Antibody variants against a Bacillaceae DUF2524 family protein

The target, a DUF2524 family protein: MDKDEQAHKEFLEEQLQWCKEQDCVLAEIEIKLHEMKKIAQYALNHELTAIEIEQFNAQLNELKVEVHFLEKQLHSVVH

The starting antibody Fv: VH: EVQLVQSGAEVKKPGESLKISCKGSGYTFTSSFIGWVRQMPGKGLEWMGIILPGKGEARYSPSFQGQVTISADKSITTAYLQWSSLKASDTAMYYCAREGNILSESGVDLWGQGTLVTVSS VL: DIVMTQTPLSSPVTLGQPASISCRSSQSIVDIFGETLLSWLQQRPGQPPRLLIYEVSNRASGVPDRFSGSGAGTDFTLKISRVEAEDVGVYYCMQTLVDPSTFGGGTKVEIK

Here is the predicted structure of the unmutated complex.
């Protein structure tokens, strides 16, 4: 394999690795969104005390912050 | 009271190290981003980088990558901005700021008072 | 990086008259929850920045209703319906969707 063919192969391998990393971030986001959905569905189906409402809001806030942390990584792309 | 309190002004020489601090109080420190912002004399605002103290990982703007270190000590609810070797061009006002969350005022809703860093030979 | 382009650079205004500041992002700044992560900050002379508007149009706590934000797509506007002496300062738009967060260049509002 000549040097030009090797450089093309290395470029393609780097692009594949980048795609795998983005897929991992997307999978983590999906997990967090699913957890948020479960919390919201529970709250819709039950009457919550003031303490329970505060606890669920804290859980939802933490999950949203984690989703934003992950989303920031999706847009941090080498072109 | 919800606040960010920064360490006092610094006068340094080129080549010296420096670590400035930002103490958060009155809120859950580990669940909000802390960013660092530079304002050179007479200039606009520049985002330097950000940390989520609960995760401990810092992320930097490209022009600041390798130039500073952002860290946090969650046991004392304090974030840090650190230089290993200051340059005269590091003379500026430095702000820490909290990024609000989705369940409250999002955006950068809480700002420290600023730390003036002067670097001169 | 997302470039935030702010106009005008300077806005001299007669007391009691309106002011309008424009900001444009180089790409969409909408998060996966559908919120547009565009904020407006005010920096009075000698003071740290202060949040005025978050998510395009929501006033932060303690911000007078003479401040309003609007926008669609990548074009955003801050309006001050009647400028008061205390409104003198520099105004910045910023985005917080994509690292690094980025600011507009600033608009100086001053009384003429």
């Amino acid at each position: 394999m000549d040097k030009d063919e090797q450089a093309h192969k290395e470029f393609l391998e780097e692009q594949l690795q980048w795609c795998k990393e983005q897929d991992c971030v997307l999978a983590e986001i999906e997990i967090k969104l699913h957890e948020m959905k479960k919390i919201a569905q529970y709250a819709l189906n039950h009457e919550l005390t003031a303490i329970e409402i505060e606890q669920f809001n804290a859980q939802l806030n933490e999950l949203k912050v984690e989703v934003h942390f992950l989303e920031k990584q999706l847009h941090s792309v080498v072109h | 009271e919800v606040q960010l309190v920064q360490s006092g002004a610094e006068v340094k020489k080129p080549g010296e190290s420096l670590k400035i601090s930002c103490k958060g109080s009155g809120y859950t420190f580990t669940s909000s981003f802390i960013g660092w912002v530079r304002q050179m004399p007479g200039k606009g605002l520049e985002w330097m980088g950000i940390i989520l103290p609960g995760k401990g990982e810092a992320r930097y703007s490209p022009s600041f990558q390798g130039q500073v270190t952002i860290s946090a000590d969650k046991s004392i609810t304090t974030a840090y901005l650190q230089w290993s070797s200051l340059k005269a061009s590091d003379t500026a006002m430095y702000y820490c700021a909290r990024e609000g969350n989705i369940l409250s005022e999002s955006g950068v809703d809480l700002w420290g008072q600023g730390t003036l860093v002067t670097v001169s030979s | 990086d997302i470039v935030m382009t702010q106009t005008p650079l300077s806005s001299p205004v007669t007391l009691g008259q309106p002011a309008s500041i424009s900001c444009r992002s180089s790409q969409s700044i909408v998060d996966i929850f559908g919120e547009t992560l565009l904020s407006w900050l005010q920096q009075r002379p000698g003071q740290p920045p202060r949040l005025l508007i978050y998510e395009v149009s929501n006033r932060a706590s303690g911000v007078p209703d003479r401040f309003s934000g609007s926008g669609a797509g990548t074009d955003f506007t801050l309006k001050i319906s009647r400028v008061e002496a205390e409104d003198v300062g520099v105004y910045y738009c910023m985005q917080t969707l994509v690292d690094p967060s980025t600011f507009g260049g600033g608009t100086k509002v001053e009384i003429k």

Binder residues carry H: for the heavy chain or L: for the light chain, and target residues have no prefix. Numbering runs sequentially along each chain and follows no antibody scheme. All structures and binding effects here are computed predictions, not measurements.

The site is mostly helical. It runs from N57 to Q73, continues into the loop residues L74 and S76, and also takes in I29, K32, L33 and M36. It mixes hydrophobic side chains such as V65, V67 and F69 with charged ones such as K64, E71 and K72. Each trial makes one change to the baseline, which is the best design so far and initially the starting Fv.

Trial 1. H:E57F puts an aromatic ring in place of a CDR-H2 glutamate that rests against F69. Relative to the baseline, the change makes the predicted interaction weaker, and it is dropped. The variant has no reliable pose, so its contacts are unknown. Two aromatic rings can pair well, but this spot may lack the room.

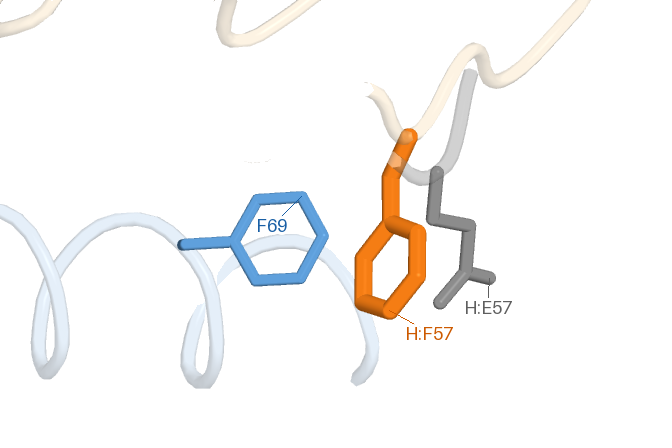
H:E57F beside F69, with the old side chain in gray, the new one in orange and the target's residues in blue. Only one of the repeated predictions is pictured each time, with dashes for its possible hydrogen bonds; the description keeps to bonds found in a majority of the models.

Trial 2. H:E57D keeps the negative charge next to F69 but shortens the side chain by one methylene. The change weakens predicted binding and is set aside. Its placement on the target is uncertain. Because charge is preserved, a reasonable inference is that glutamate's extra length helps it reach the ring.

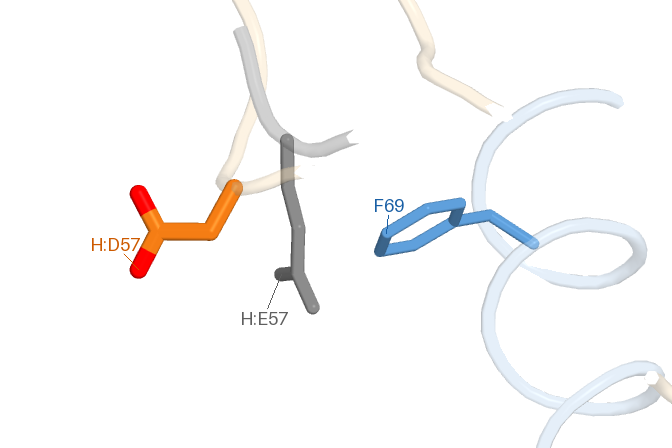
H:E57D with target residue F69.

Trial 3. H:F33G removes a CDR-H1 ring that lies against V65, F69 and K72. Predicted affinity goes down, and the baseline stands. No dependable arrangement of the complex emerges, but glycine has no side chain and probably leaves a gap over this hydrophobic patch.

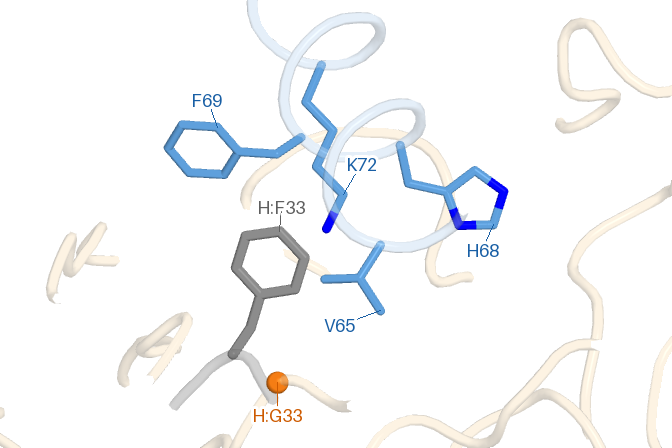
H:F33G with V65, H68, F69 and K72 of the target.

Trial 4. H:N101H exchanges a CDR-H3 asparagine in contact with N61 for a larger polar ring. Compared with the baseline, the modelled interaction is neither clearly stronger nor weaker, so asparagine stays. The histidine only grazes N61, which suggests that close contact between these two positions contributes little.

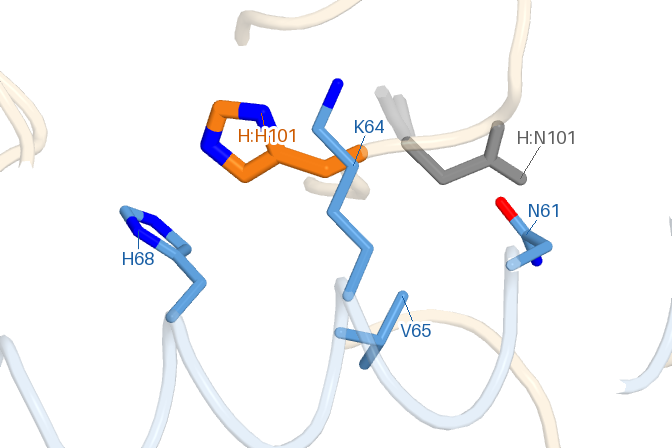
H:N101H with N61, K64, V65 and H68 of the target.

Trial 5. H:E57I replaces the glutamate beside F69 with a branched hydrocarbon. The change has essentially no effect on predicted binding and is not kept. Isoleucine maintains the F69 contact, while H:L103 loses touch with N57. Taken with the phenylalanine and aspartate variants, this suggests that size and reach matter more than charge at H:57.

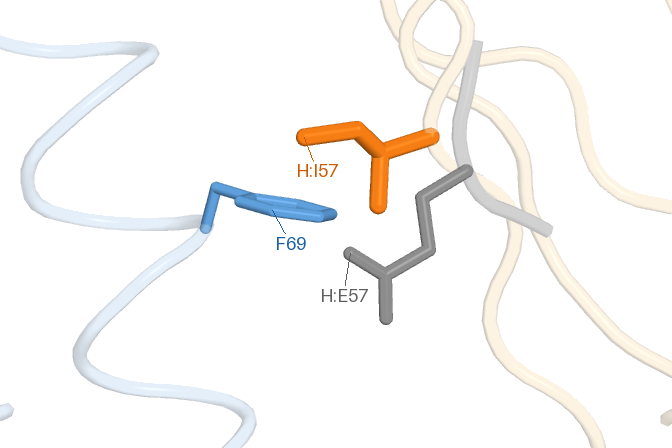
H:E57I with target residue F69.

Trial 6. H:L52V shortens a CDR-H2 leucine that covers V65 and F69. Computed affinity falls, and leucine remains. The prediction cannot place this variant with confidence. Valine is still hydrophobic, but it branches closer to the backbone and may fall short of the surface that leucine reaches.

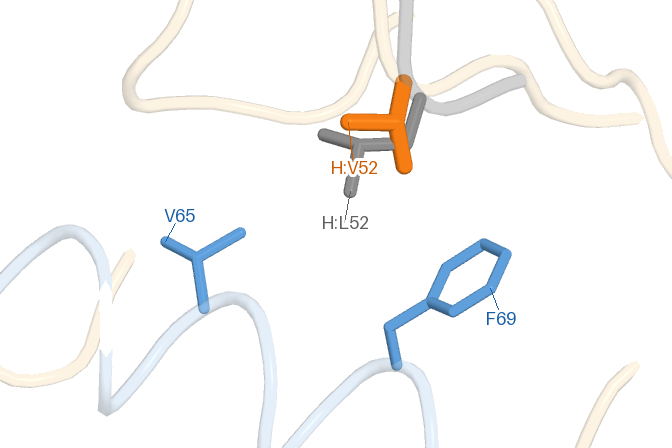
H:L52V with target residues V65 and F69.

Trial 7. H:E99R reverses the charge of a CDR-H3 glutamate that forms a salt bridge with K72. Against the baseline, the predicted interaction is weaker, and the change is discarded. There is no trustworthy pose to inspect. The likely cost is that an attractive pair becomes two neighbouring positive charges.

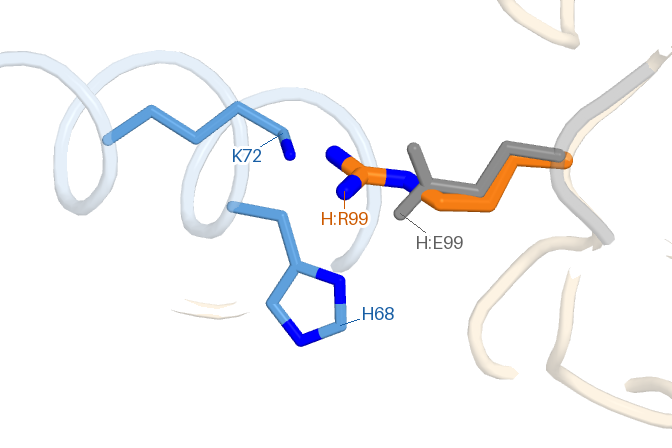
H:E99R laid onto the baseline's pose, with H68 and K72 of the target.

Trial 8. L:D99Y puts tyrosine in place of a CDR-L3 aspartate that sits against K72. The change weakens modelled binding, so aspartate is retained. The new contacts cannot be established. Losing a negative charge near the lysine could be responsible, as could the added bulk, and this trial does not separate them.

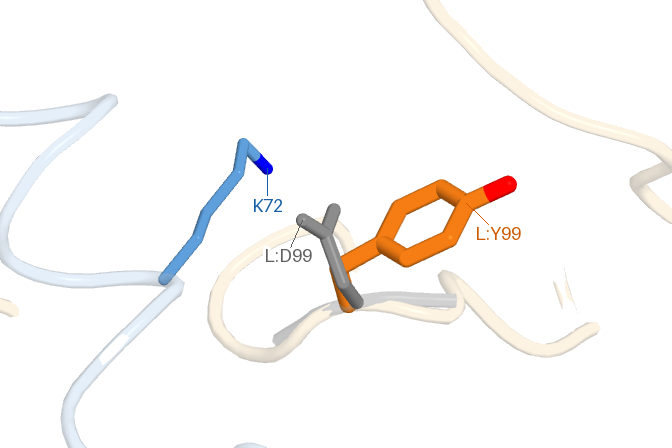
L:D99Y with target residue K72.

Trial 9. H:R59T swaps a long CDR-H2 arginine, which touches F69 and Q73, for a short, branched threonine. Expected affinity drops, leaving the baseline unchanged. The binding geometry is unresolved, but threonine plausibly cannot span the distance to those residues, and it also lacks arginine's charged tip.

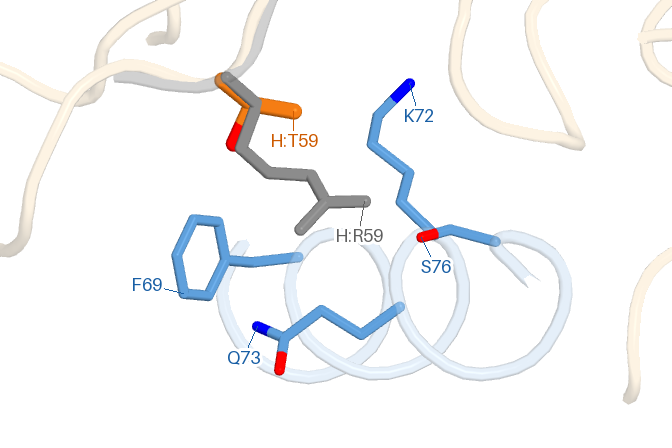
H:R59T laid onto the baseline's pose, with F69, K72, Q73 and S76 of the target.

Trial 10. H:F33R introduces a flexible, positive side chain where the CDR-H1 ring meets V65, F69 and K72. Relative to the baseline, the computed interaction is weaker, and the change is dropped. No pose is reliable enough to interpret. Arginine would probably bring its charge onto a hydrophobic patch and close to K72, both unfavorable settings.

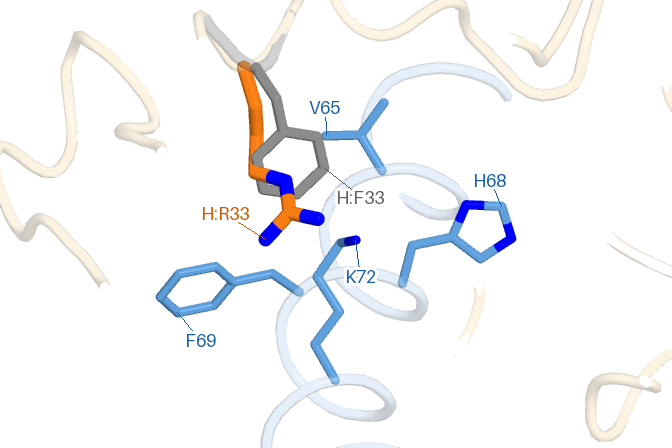
H:F33R laid onto the baseline's pose, with V65, H68, F69 and K72 of the target.

Trial 11. H:L52M replaces the leucine over V65 and F69 with a longer, unbranched side chain. The change weakens predicted binding and is not adopted. Where the variant sits is unclear. Since valine and methionine both do worse, this position seems to depend on leucine's shape as well as its hydrophobicity.

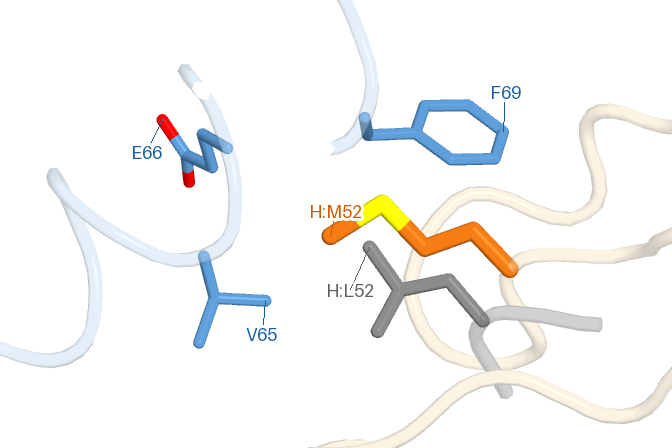
H:L52M with target residues V65, E66 and F69.

Trial 12. L:D31N turns a CDR-L1 aspartate into its neutral amide. The aspartate hydrogen-bonds to H68 and lies near the similarly charged E71. Predicted affinity goes up, and this variant becomes the baseline. Asparagine only brushes E71, the H68 bond is gone, and H:L103 loses its N57 contact. Relief of charge repulsion is the likely benefit, apparently worth more than the contacts given up.

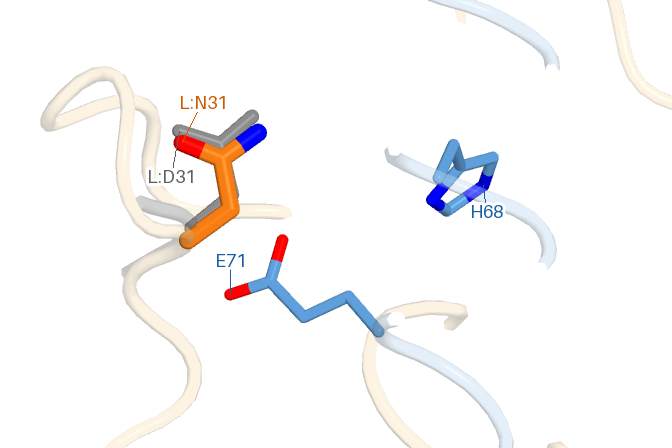
L:D31N with target residues H68 and E71.

Trial 13. L:I32G removes a CDR-L1 side chain that nestles against the target's L33, V67 and E71, at a position whose backbone also hydrogen-bonds to E71. Compared with the baseline, the predicted interaction is far weaker, so isoleucine stays. The variant yields no credible pose. Glycine gives up the hydrophobic contact and may also loosen the loop that presents the backbone bond.

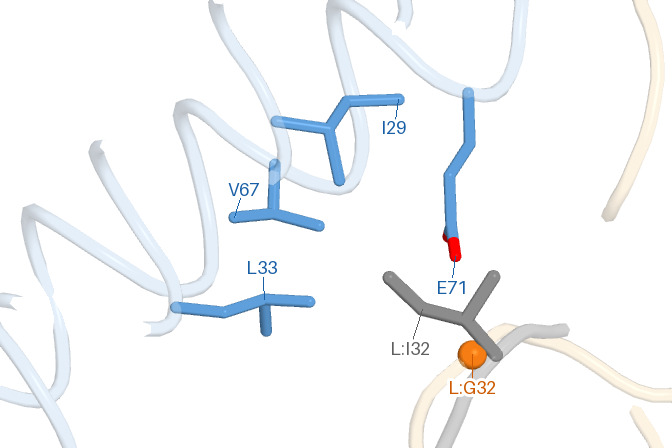
L:I32G with I29, L33, V67 and E71 of the target.

Trial 14. H:R59Q substitutes a neutral glutamine for the CDR-H2 arginine, which in this baseline leans on Q73. The change greatly weakens modelled binding and is rejected. Its contacts are too uncertain to describe. Glutamine and threonine are both shorter than arginine and uncharged, so reach, charge or both may matter.

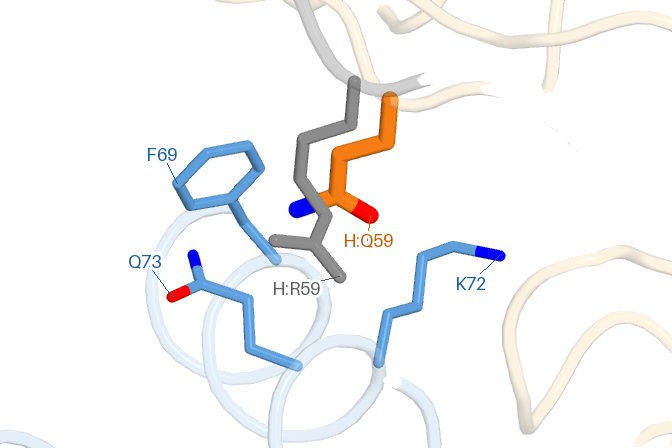
H:R59Q with target residues F69, K72 and Q73.

Trial 15. H:F33L puts a smaller hydrophobic residue in place of the CDR-H1 ring, which now contacts V65, H68, F69 and K72. Computed affinity rises, and the change joins L:D31N in the baseline. Leucine keeps only the F69 contact, while H:R59 settles against F69 and hydrogen-bonds to its backbone. Meanwhile H:L52 leaves V65, L:D99 loses a backbone hydrogen bond with K72, and H:K55 approaches the likewise positive K32. Unlike glycine or arginine, leucine preserves a hydrophobic side chain here, and its smaller size may let its neighbours fit better around F69.

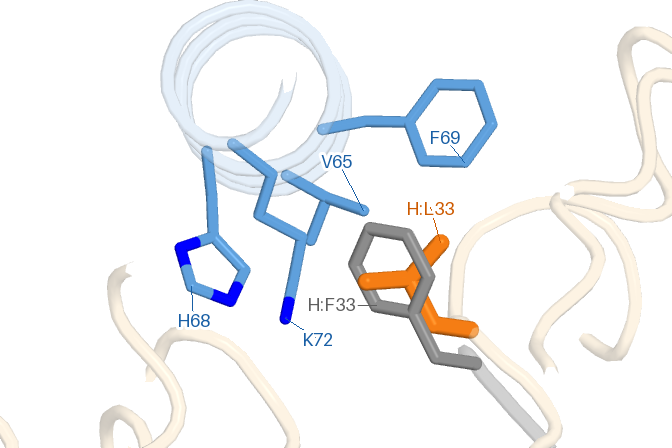
H:F33L with V65, H68, F69 and K72 of the target.

Trial 16. H:G100L adds a side chain to a CDR-H3 glycine that has no consistent contact with the target. Relative to the baseline, the predicted interaction is stronger, and the change is carried forward. Leucine makes no lasting contact either, but its neighbours shift. H:N101 meets H68, the backbone hydrogen bond of H:I102 moves from N61 to K64, and the backbone of H:L103 bonds to N61. Packing is lost between H:I102 and K64 and between H:K55 and E66. The benefit is probably indirect, since replacing a flexible glycine can steady a loop in a useful shape.

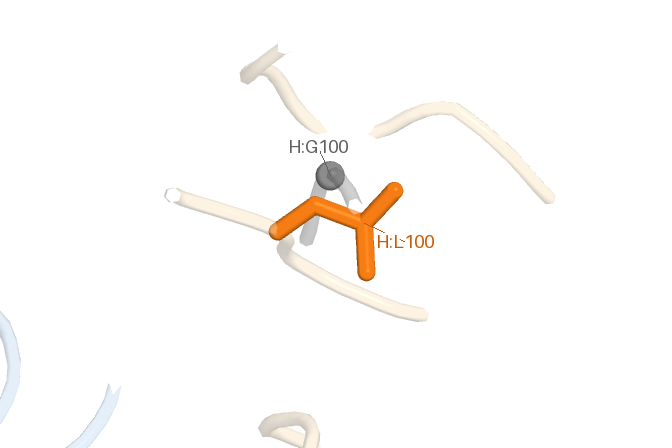
H:G100L, with no target residue close enough to be drawn.

Trial 17. L:N31H places a histidine at the CDR-L1 position where asparagine lightly touches E71. The change greatly weakens predicted binding, and asparagine is retained. Histidine lies against E71 and hydrogen-bonds to it, while H:L33 gains contact with H68, and H:L52 with V65 and E66. However, H:I102 loses its N61 contact and its backbone bond to K64, and H:L103 leaves L60. The larger ring may shift the binder at the expense of CDR-H3, though the contacts alone do not explain so large a loss.

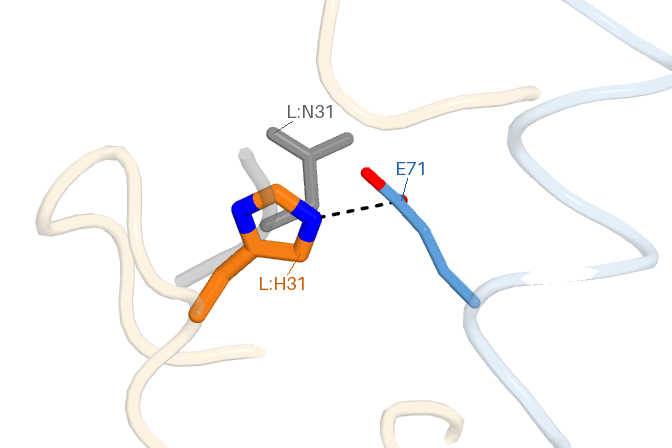
L:N31H with target residue E71.

Trial 18. L:V98M lengthens a CDR-L3 valine that skims K72 and L74. Predicted affinity is about level, so the baseline keeps valine. Methionine extends to S76 as well, but all its contacts remain glancing. The position appears to lie at the rim, where extra length buries little surface.

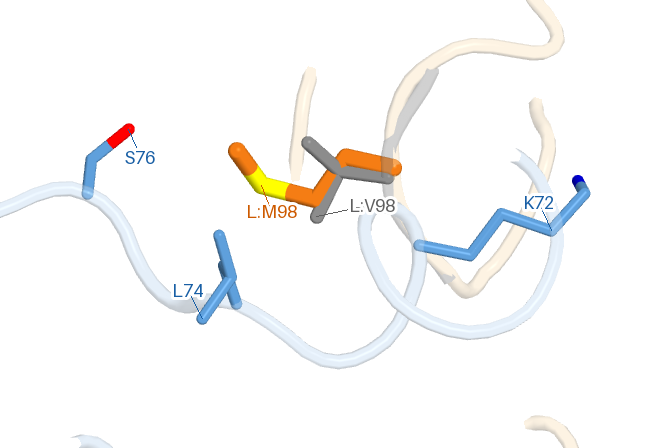
L:V98M with target residues K72, L74 and S76.

The best design overall comes from trial 16 and combines L:D31N, H:F33L and H:G100L: VH: EVQLVQSGAEVKKPGESLKISCKGSGYTFTSSLIGWVRQMPGKGLEWMGIILPGKGEARYSPSFQGQVTISADKSITTAYLQWSSLKASDTAMYYCARELNILSESGVDLWGQGTLVTVSS VL: DIVMTQTPLSSPVTLGQPASISCRSSQSIVNIFGETLLSWLQQRPGQPPRLLIYEVSNRASGVPDRFSGSGAGTDFTLKISRVEAEDVGVYYCMQTLVDPSTFGGGTKVEIK

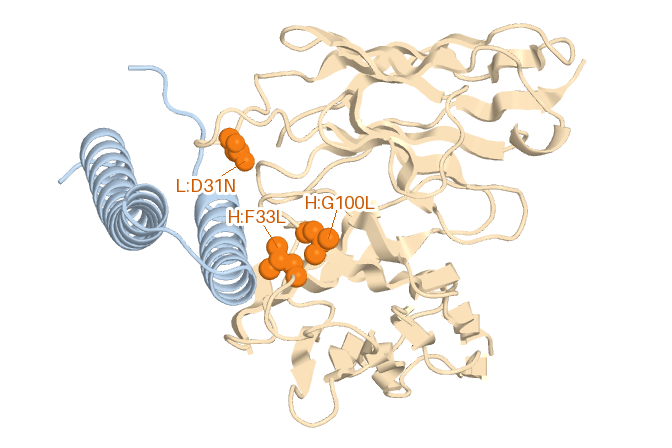
The whole final complex, with the target in pale blue, the binder in pale orange and the side chains that differ from the start as orange spheres.

This design is predicted to bind far better than the start, although confidence in its modelled interface is only moderate.

Around F69, the predictions favor closely fitted, medium-sized side chains: leucine at H:33 and H:52, and glutamate or isoleucine at H:57. They also favor arginine at H:59, reaching F69 and Q73. Around K72, they favor keeping the acidic H:E99 and L:D99. Both form salt bridges with that lysine in the final model, supported by hydrogen bonds from L:S101 and the backbone of L:T96.

In CDR-L1, the predictions favor a small, neutral amide at L:31 beside E71 and the hydrophobic L:I32 against the target's L33 and V67. Nearby, L:F33 extends that contact to M36 and L:E35 pairs with K64, though neither is varied here. In CDR-H3, leucine is preferred to glycine at H:100, apparently helping H:N101, H:I102 and H:L103 lie along the helix from N57 to H68.

The predictions argue against glycine at H:33 or L:32, arginine at H:33 or H:99, an acid or a bulky ring at L:31, an aromatic ring at H:57 or L:99, and shorter side chains at H:52 or H:59. Overall, they favor compatible charge and shape across the whole site over extra contacts at any one position.